# Ranking nanobody variants against a SiaC family protein

The starting design is a 119-residue nanobody (VHH) that sits against a SiaC family regulatory phosphoprotein domain-containing protein from Bacteroidota, using both its CDR loops and its framework.

Target: MSMKSLIIDSTANSPKILFDPDTSSFEISGESRPENASVFYKPVMDWIKELETFFTEQDMPVNSPFIFKFRFEYFNSTSAKFILDFCKKLGRLHSLGHPIVVHWHYEEDDEDMLEVGQEMSRMSKFPFELVREAVG

Starting binder: EVQLVESGGGVVQPGGSLRLSCAASGFTFSRSLMYWYRQAAGIERELIASINTENNTYYVDSVKGRFTISRDNSENTMYLQMNSLRAEDTGLYYCAAIVTLPGVPLFYWGQGTLVTVSS

The two are predicted to dock like this:
């Protein structure tokens, strides 16, 4: 495995990023309203470009799925553009037959986050798993 | 043990139809993402259709409108209805699944069923 990890701690305004191929953990979680979305998401977008290159070096789909978990509490419109672009790149990898899966988490009473996940899936042209979280 | 067994392949004329089946065992079928791939001679396997746990489907452009993926959770079986078959649809058709057993999700393959479209 030659994919590098990307680990970014959350702040009050920006999500946690945990992309760790060694543990097969790929998660974005928290709130996303960074002061400069282009700057915050640059390493995330660079990482997905490296993943695309990684898959071009494979002769067959890998046996381990790449399951990306999105656990957003909130994100603003500038973040949404980068999140969608990221998901579209995942959709392209999926269309090439690679085992890409998206788990879009939403709390069971959060109809807006559910609808956003459905729209992200539709615009990315591949199905997401919409994971309902119970509110305890 | 996880098993995926394809059936229903055969020889068919252009414009004809076939229905492929994938019988699954050894895991919770209703919670698994299911896929059909195909492989023509000299070409890498290509994804052609998928279906998720909520029956949302995906098709590559070359089969949209002609192929229909479906699943029957009571029979632990996925299907691929193939209509208006063309010579370029010839190949080995594989069932695949993402299965979460306790611990680690893994991508599993069947052994394939051959579809030949020739006049």
């Amino acid at each position: 495995m030659s994919m590098k990890s990307l680990i970014i701690d959350s702040t009050a305004n920006s999500p946690k990023i945990l992309f760790d191929p060694d543990t097969s953990s790929f998660e974005i979680s928290g709130e996303s309203r960074p002061e400069n979305a282009s700057v915050f998401y640059k390493p995330v977008m660079d990482w997905i470009k490296e993943l695309e290159t990684f898959f071009t070096e494979q002769d067959m789909p890998v046996n381990s799925p790449f399951i990306f978990k999105f656990r957003f509490e909130y994100f603003n419109s500038t973040s949404a553009k980068f999140i969608l672009d990221f998901c579209k790149k995942l959709g392209r990898l999926h269309s090439l037959g690679h085992p890409i899966v998206v788990h879009w988490h939403y709390e069971e009473d959060d109809e807006d986050m559910l609808e956003v996940g459905q729209e992200m899936s539709r615009m990315s042209k591949f199905p997401f798993e919409l994971v309902r979280e119970a509110v305890g | 043990e996880v098993q995926l067994v394809e059936s229903g392949g055969g020889v068919v004329q252009p414009g004809g139809s076939l229905r492929l089946s994938c019988a699954a065992s050894g895991f919770t079928f209703s919670r698994s993402l299911m896929y059909w791939y195909r492989q023509a001679a000299g070409i890498e396997r290509e994804l052609i259709a998928s279906i998720n746990t909520e029956n949302n489907t995906y098709y590559v452009d070359s089969v949209k409108g002609r192929f229909t993926i479906s699943r029957d959770n009571s029979e632990n079986t996925m299907y691929l209805q193939m209509n208006s078959l063309r010579a370029e649809d010839t190949g080995l058709y594989y069932c695949a699944a993402i299965v979460t057993l306790p611990g680690v999700p893994l991508f599993y393959w069947g052994q394939g069923t051959l579809v030949t479209v020739s006049s």

Numbering is sequential along each chain. The binder's CDR2 meets target His94 and Ser95 on a helix, plus the stretch from Phe126 to Glu129. CDR3 lies against target Asn63, Pro65, Ile67 and Pro99, while the framework touches Pro61, His94 and Gly97. All structures and binding effects here are computed, not measured.

## Round 1: F107Y

Binder Phe107 in CDR3 rests against target Asn63 and Pro99 and shares a backbone hydrogen bond with Asn63. Tyrosine is predicted to weaken binding greatly, so phenylalanine stays. No reliable pose emerges, but the added hydroxyl may be too bulky or polar for this spot.

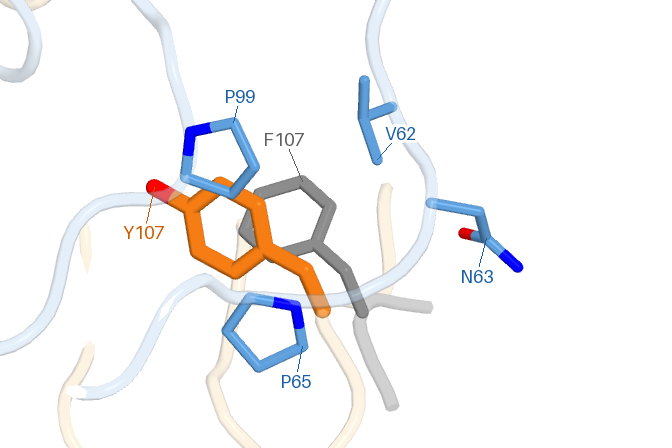
F107Y, with the old side chain in gray, the new one in orange, and target Val62, Asn63, Pro65 and Pro99 in blue. These views use one predicted model apiece and draw its polar contacts as dashes; the description keeps to bonds found in a majority of the models.

## Round 2: Y58W

Binder Tyr58 in CDR2 lies against target His94, Ser95, Phe126 and Pro127. Tryptophan comes out ahead in the prediction and is carried forward.

Trp58 keeps those contacts and adds a hydrogen bond to the backbone of target Lys125, although binder Pro105 loses touch with target Pro65. The larger indole probably spans helix and loop while bringing its NH within reach of a backbone carbonyl.

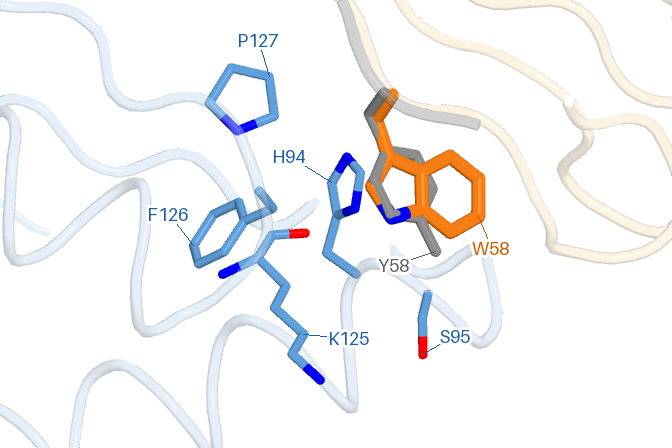
Y58W beside target His94, Ser95, Lys125, Phe126 and Pro127.

## Round 3: W58N

Asparagine replaces binder Trp58, which bridges the target's His94 helix and Lys125 loop. Predicted affinity is far lower than for the best design so far. The variant cannot be placed with confidence, perhaps because a short amide cannot cover the same surface.

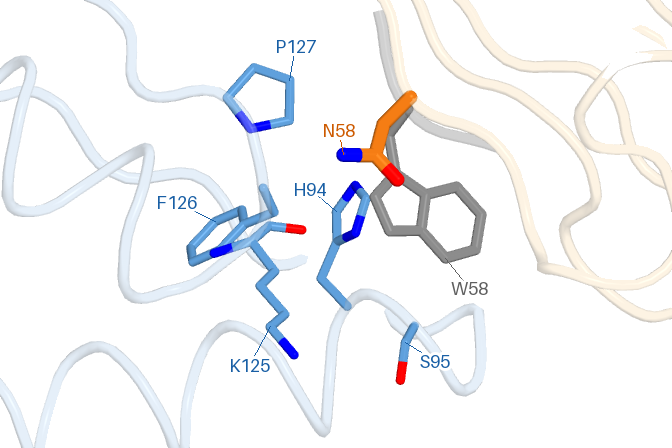
W58N overlaid on the earlier pose, near target His94, Lys125 and Pro127.

## Round 4: N55G

Binder Asn55 in CDR2 has no consistent contact with the target. Glycine is expected to enhance affinity and joins Trp58 in the best design so far.

Gly55 has no steady partner either, so contacts do not explain the gain. Glycine permits backbone angles that other residues disfavor, which might ease the CDR2 turn.

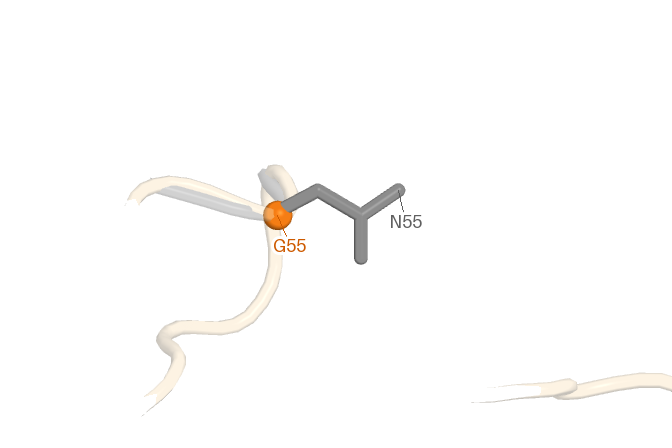
N55G, with no target residue close enough to be drawn.

## Round 5: W58L

Leucine takes the place of binder Trp58, which contacts target His94, Ser95 and Lys125 through Pro127. The result is a much poorer predicted binder and is dropped. It has no dependable pose, suggesting that hydrophobicity cannot substitute for a broad aromatic face.

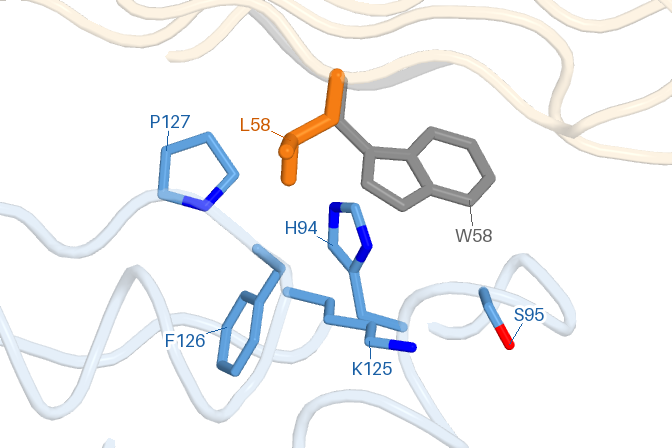
W58L overlaid on the earlier pose, near target His94, Phe126 and Pro127.

## Round 6: N56W

Binder Asn56 in CDR2 leans on target Pro127. Tryptophan here is expected to reduce affinity sharply, so asparagine remains. The modelled complex is uncertain, but a large ring could crowd the target loop that binder Trp58 already touches.

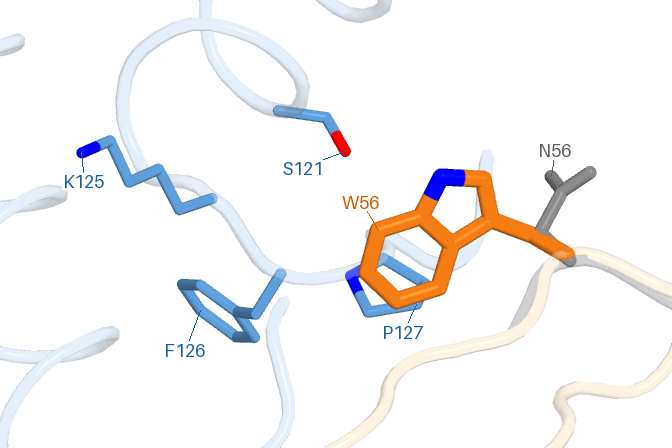
N56W overlaid on the earlier pose, near target Ser121, Lys125, Phe126 and Pro127.

## Round 7: W58E

This mutation swaps binder Trp58, which hydrogen-bonds to the backbone of target Lys125, for glutamate. It comes out far behind in the prediction and is discarded. No convincing pose is found. Glutamate lacks both the ring and the hydrogen-bond donor, and partly burying its charge is probably costly.

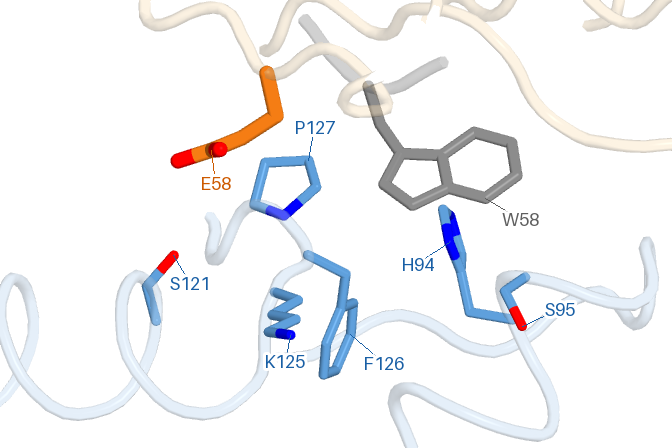
W58E beside target His94, Ser121, Lys125 and Pro127.

## Round 8: W58Q

Glutamine replaces binder Trp58 between target His94 and Pro127. Predicted affinity is much lower, and tryptophan stays. The binder's placement is unresolved. Glutamine can donate a hydrogen bond, so a donor without the ring appears insufficient.

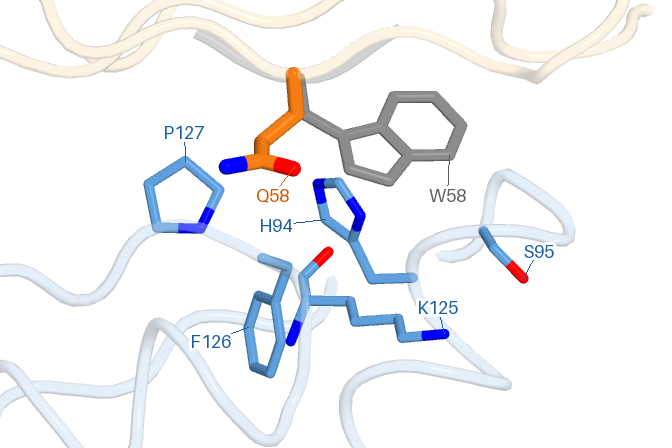
W58Q overlaid on the earlier pose, near target His94, Lys125 and Pro127.

## Round 9: V104Y

Binder Val104 in CDR3 makes no lasting target contact. Tyrosine is predicted to weaken binding substantially and is not kept. There is no trustworthy pose, and contacts offer no explanation, though the larger residue might change the shape of CDR3.

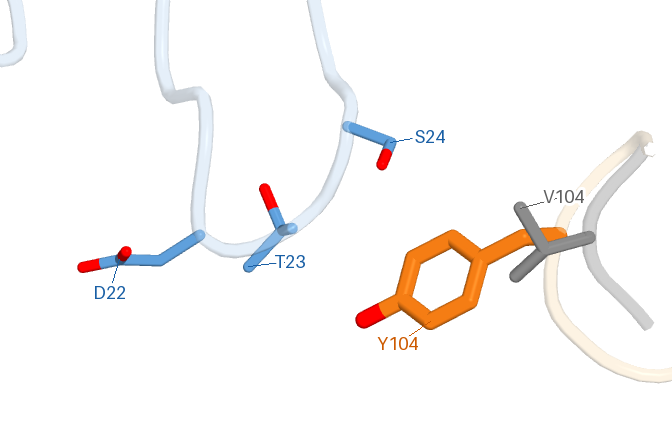
V104Y near target Asp22, Thr23 and Ser24.

## Round 10: S50A

Binder Ser50 in CDR2 only grazes target His94. Alanine gives a far poorer predicted binder, so serine is retained. No clear pose results, which so light a contact hardly explains. The hydroxyl may help organize the binder's own surface.

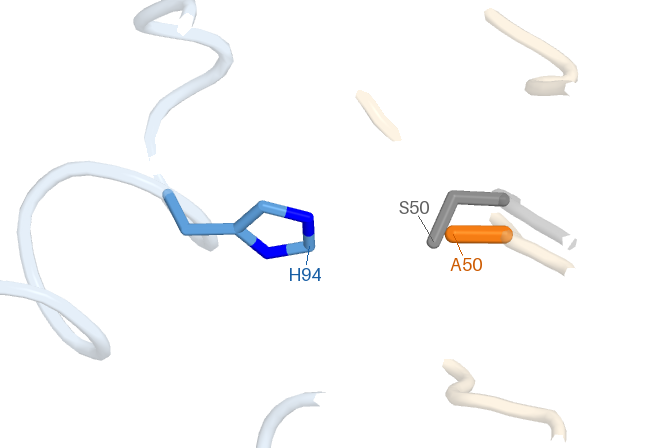
S50A beside target His94.

## Round 11: N52D

Binder Asn52 in CDR2 touches target Pro127 and Glu129, and hydrogen-bonds to Glu129 and the Phe128 backbone. Aspartate is expected to reduce affinity greatly and is set aside. The variant has no reliable placement, probably because it trades an amide donor for a negative charge next to Glu129.

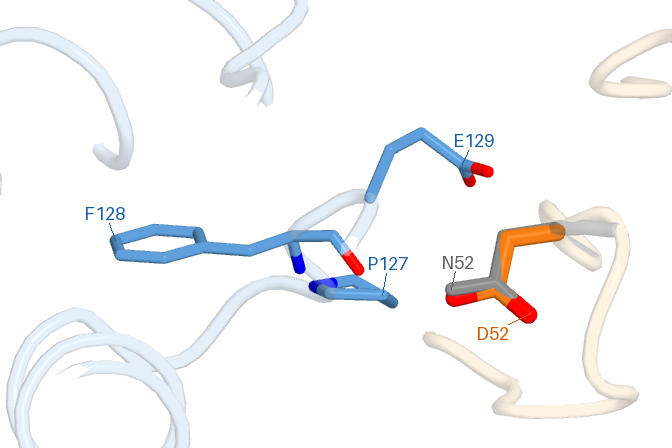
N52D overlaid on the earlier pose, near target Pro127, Phe128 and Glu129.

## Round 12: T53H

Binder Thr53 in CDR2 sits against target Glu129 and hydrogen-bonds to it. In the prediction, histidine falls far behind the best design so far. Its pose is uncertain, and the bulkier ring may be unable to reproduce the short reach of threonine's hydroxyl.

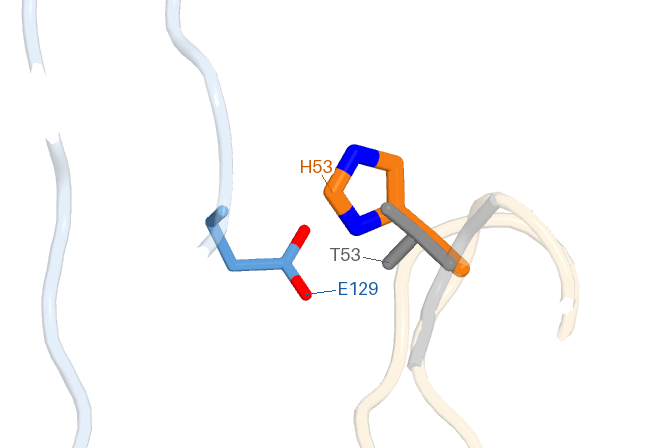
T53H overlaid on the earlier pose, near target Glu129.

## Round 13: F107L

Leucine replaces binder Phe107, which touches target Asn63 and Pro99. The mutation is predicted to strengthen binding and is carried forward with Gly55 and Trp58.

Leu107 keeps the packing and backbone hydrogen bond with Asn63 but no longer contacts Pro99. No new contact explains the gain. A smaller nonpolar side chain may simply fit more easily against the target's loops.

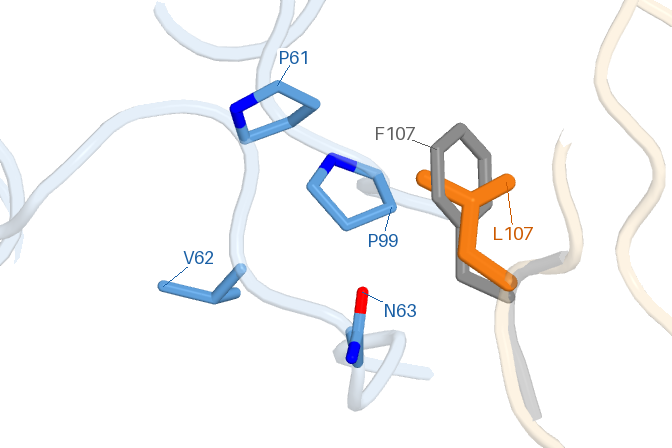
F107L beside target Pro61, Val62, Asn63 and Pro99.

## Round 14: W58Q

With Leu107 now in the binder, glutamine again replaces Trp58, which still spans the target's His94 helix and Lys125 loop. Predicted affinity drops steeply, and Trp58 is kept. Again no firm pose emerges, suggesting that the ring matters with either phenylalanine or leucine at position 107.

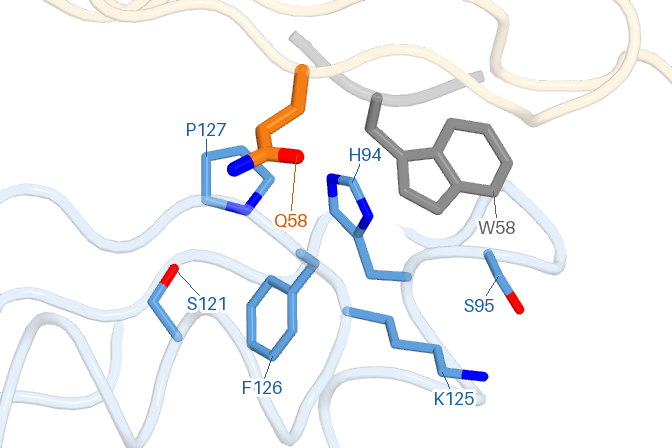
W58Q beside target His94, Ser121, Lys125 and Pro127.

## Round 15: T53D

Binder Thr53 rests on target Glu129 and now hydrogen-bonds to it through both backbone and side chain. Aspartate makes a much poorer predicted binder and is dropped. The complex cannot be modelled confidently, but repulsion between neighboring carboxylates is a plausible cause.

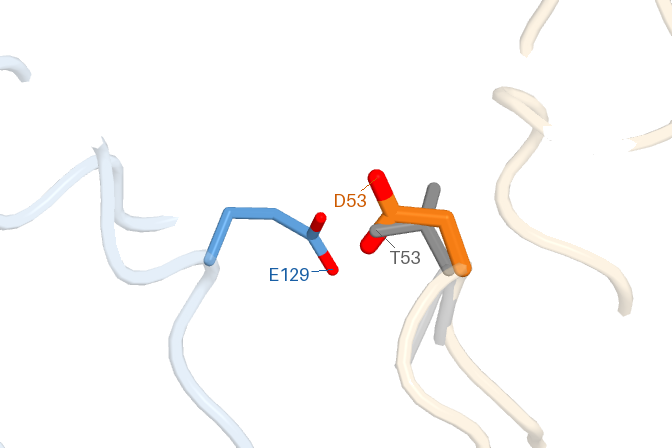
T53D overlaid on the earlier pose, near target Glu129.

## Round 16: L107Q

Binder Leu107 lies against target Asn63, with a hydrogen bond joining their backbones. Glutamine is predicted to weaken binding severely, so leucine stays.

The pose shifts, and Gln107 touches target Pro99 instead of Asn63. Binder Tyr37 loses its hydrogen bond to target Gly97, while binder Leu47 and Asn52 lose their packing against Gly97 and Pro127, respectively. Binder Tyr35, Leu47 and Trp58 gain packing against target His94, Pro127 and Lys125, in that order. The polar amide may unsettle this part of the interface, and the new contacts apparently do not make up for the lost hydrogen bonds.

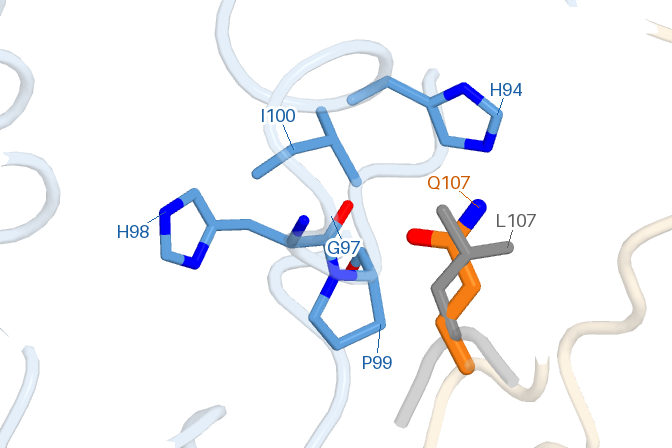
L107Q with the old binder overlaid on the new pose, near target His94, Gly97 and Pro99.

## Round 17: Y35N

Binder Tyr35 in CDR1 lightly brushes target His94 and Val101. Asparagine comes out far behind in the prediction and is not adopted. No dependable pose is found. Those faint contacts explain little, though the ring may support neighboring binder side chains.

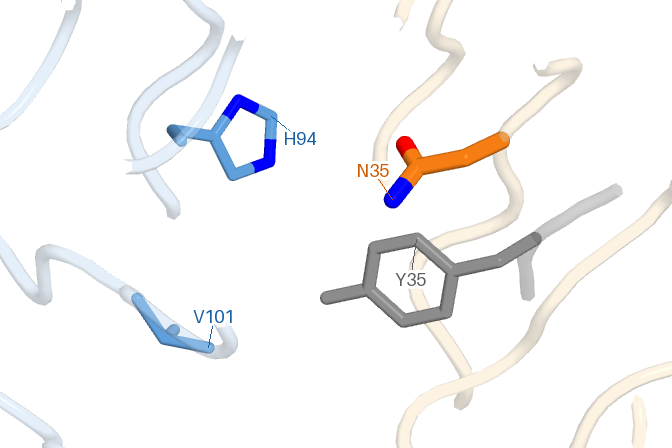
Y35N near target His94 and Val101.

## Round 18: L107W

Tryptophan replaces binder Leu107 at its contact with target Asn63. Predicted affinity is far lower, leaving the best design so far unchanged. The variant lacks a credible pose, possibly because the indole is too large for the space.

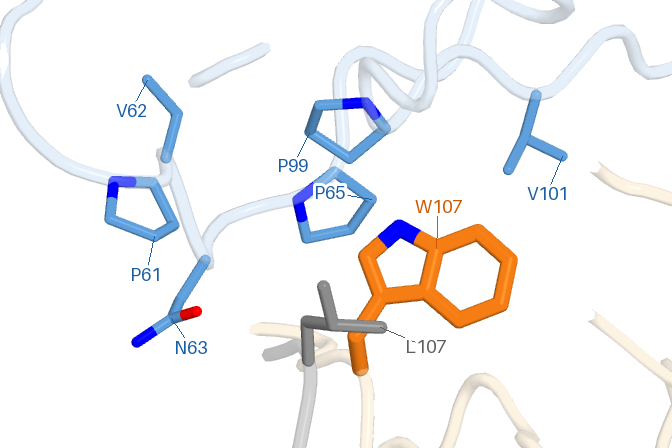
L107W beside target Pro61, Asn63, Pro65, Pro99 and Val101.

## The best design overall

The best design combines N55G, Y58W and F107L, and its predicted affinity is far higher than that of the start. Its interface is modelled with confidence and includes the contact between binder Pro105 and target Pro65 that was lost in round 2.

Final binder: EVQLVESGGGVVQPGGSLRLSCAASGFTFSRSLMYWYRQAAGIERELIASINTEGNTWYVDSVKGRFTISRDNSENTMYLQMNSLRAEDTGLYYCAAIVTLPGVPLLYWGQGTLVTVSS

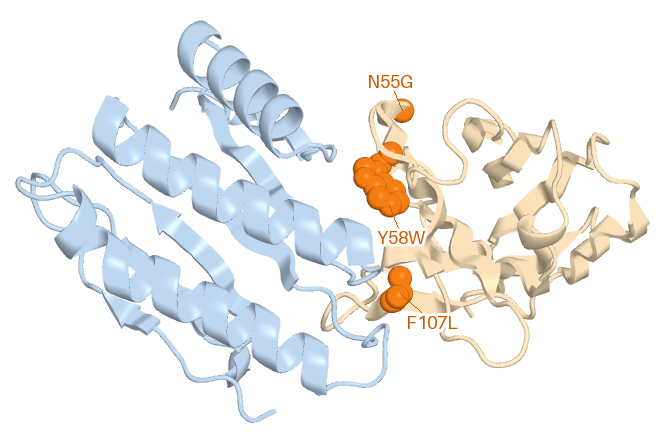
The final complex, with the target in pale blue, the binder in pale orange, and the side chains changed by N55G, Y58W and F107L as orange spheres.

## What this target wants from a binder

The predictions favor an aromatic residue at binder position 58, spanning target His94, Ser95, Phe126 and Pro127. Tryptophan, which also reaches the Lys125 backbone, leads tyrosine, and every nonaromatic replacement tried falls far behind.

Facing target Glu129, they favor compact, neutral hydrogen-bond donors, namely binder Asn52 and Thr53. Avoid aspartate at either position and histidine at 53.

At binder position 107, whose backbone pairs with target Asn63, they favor a moderately sized nonpolar side chain. Leucine leads phenylalanine, while larger or more polar choices fare much worse.

Where direct contact is light or absent, the predictions favor binder Gly55 and keeping Tyr35, Ser50 and Val104. They also prefer binder Asn56 to a bulky tryptophan beside target Pro127. Binder Leu33, Tyr37, Leu47, Ile98, Pro105 and Trp109 complete the modelled interface with mostly nonpolar packing, but they were not varied, so their preferences remain untested.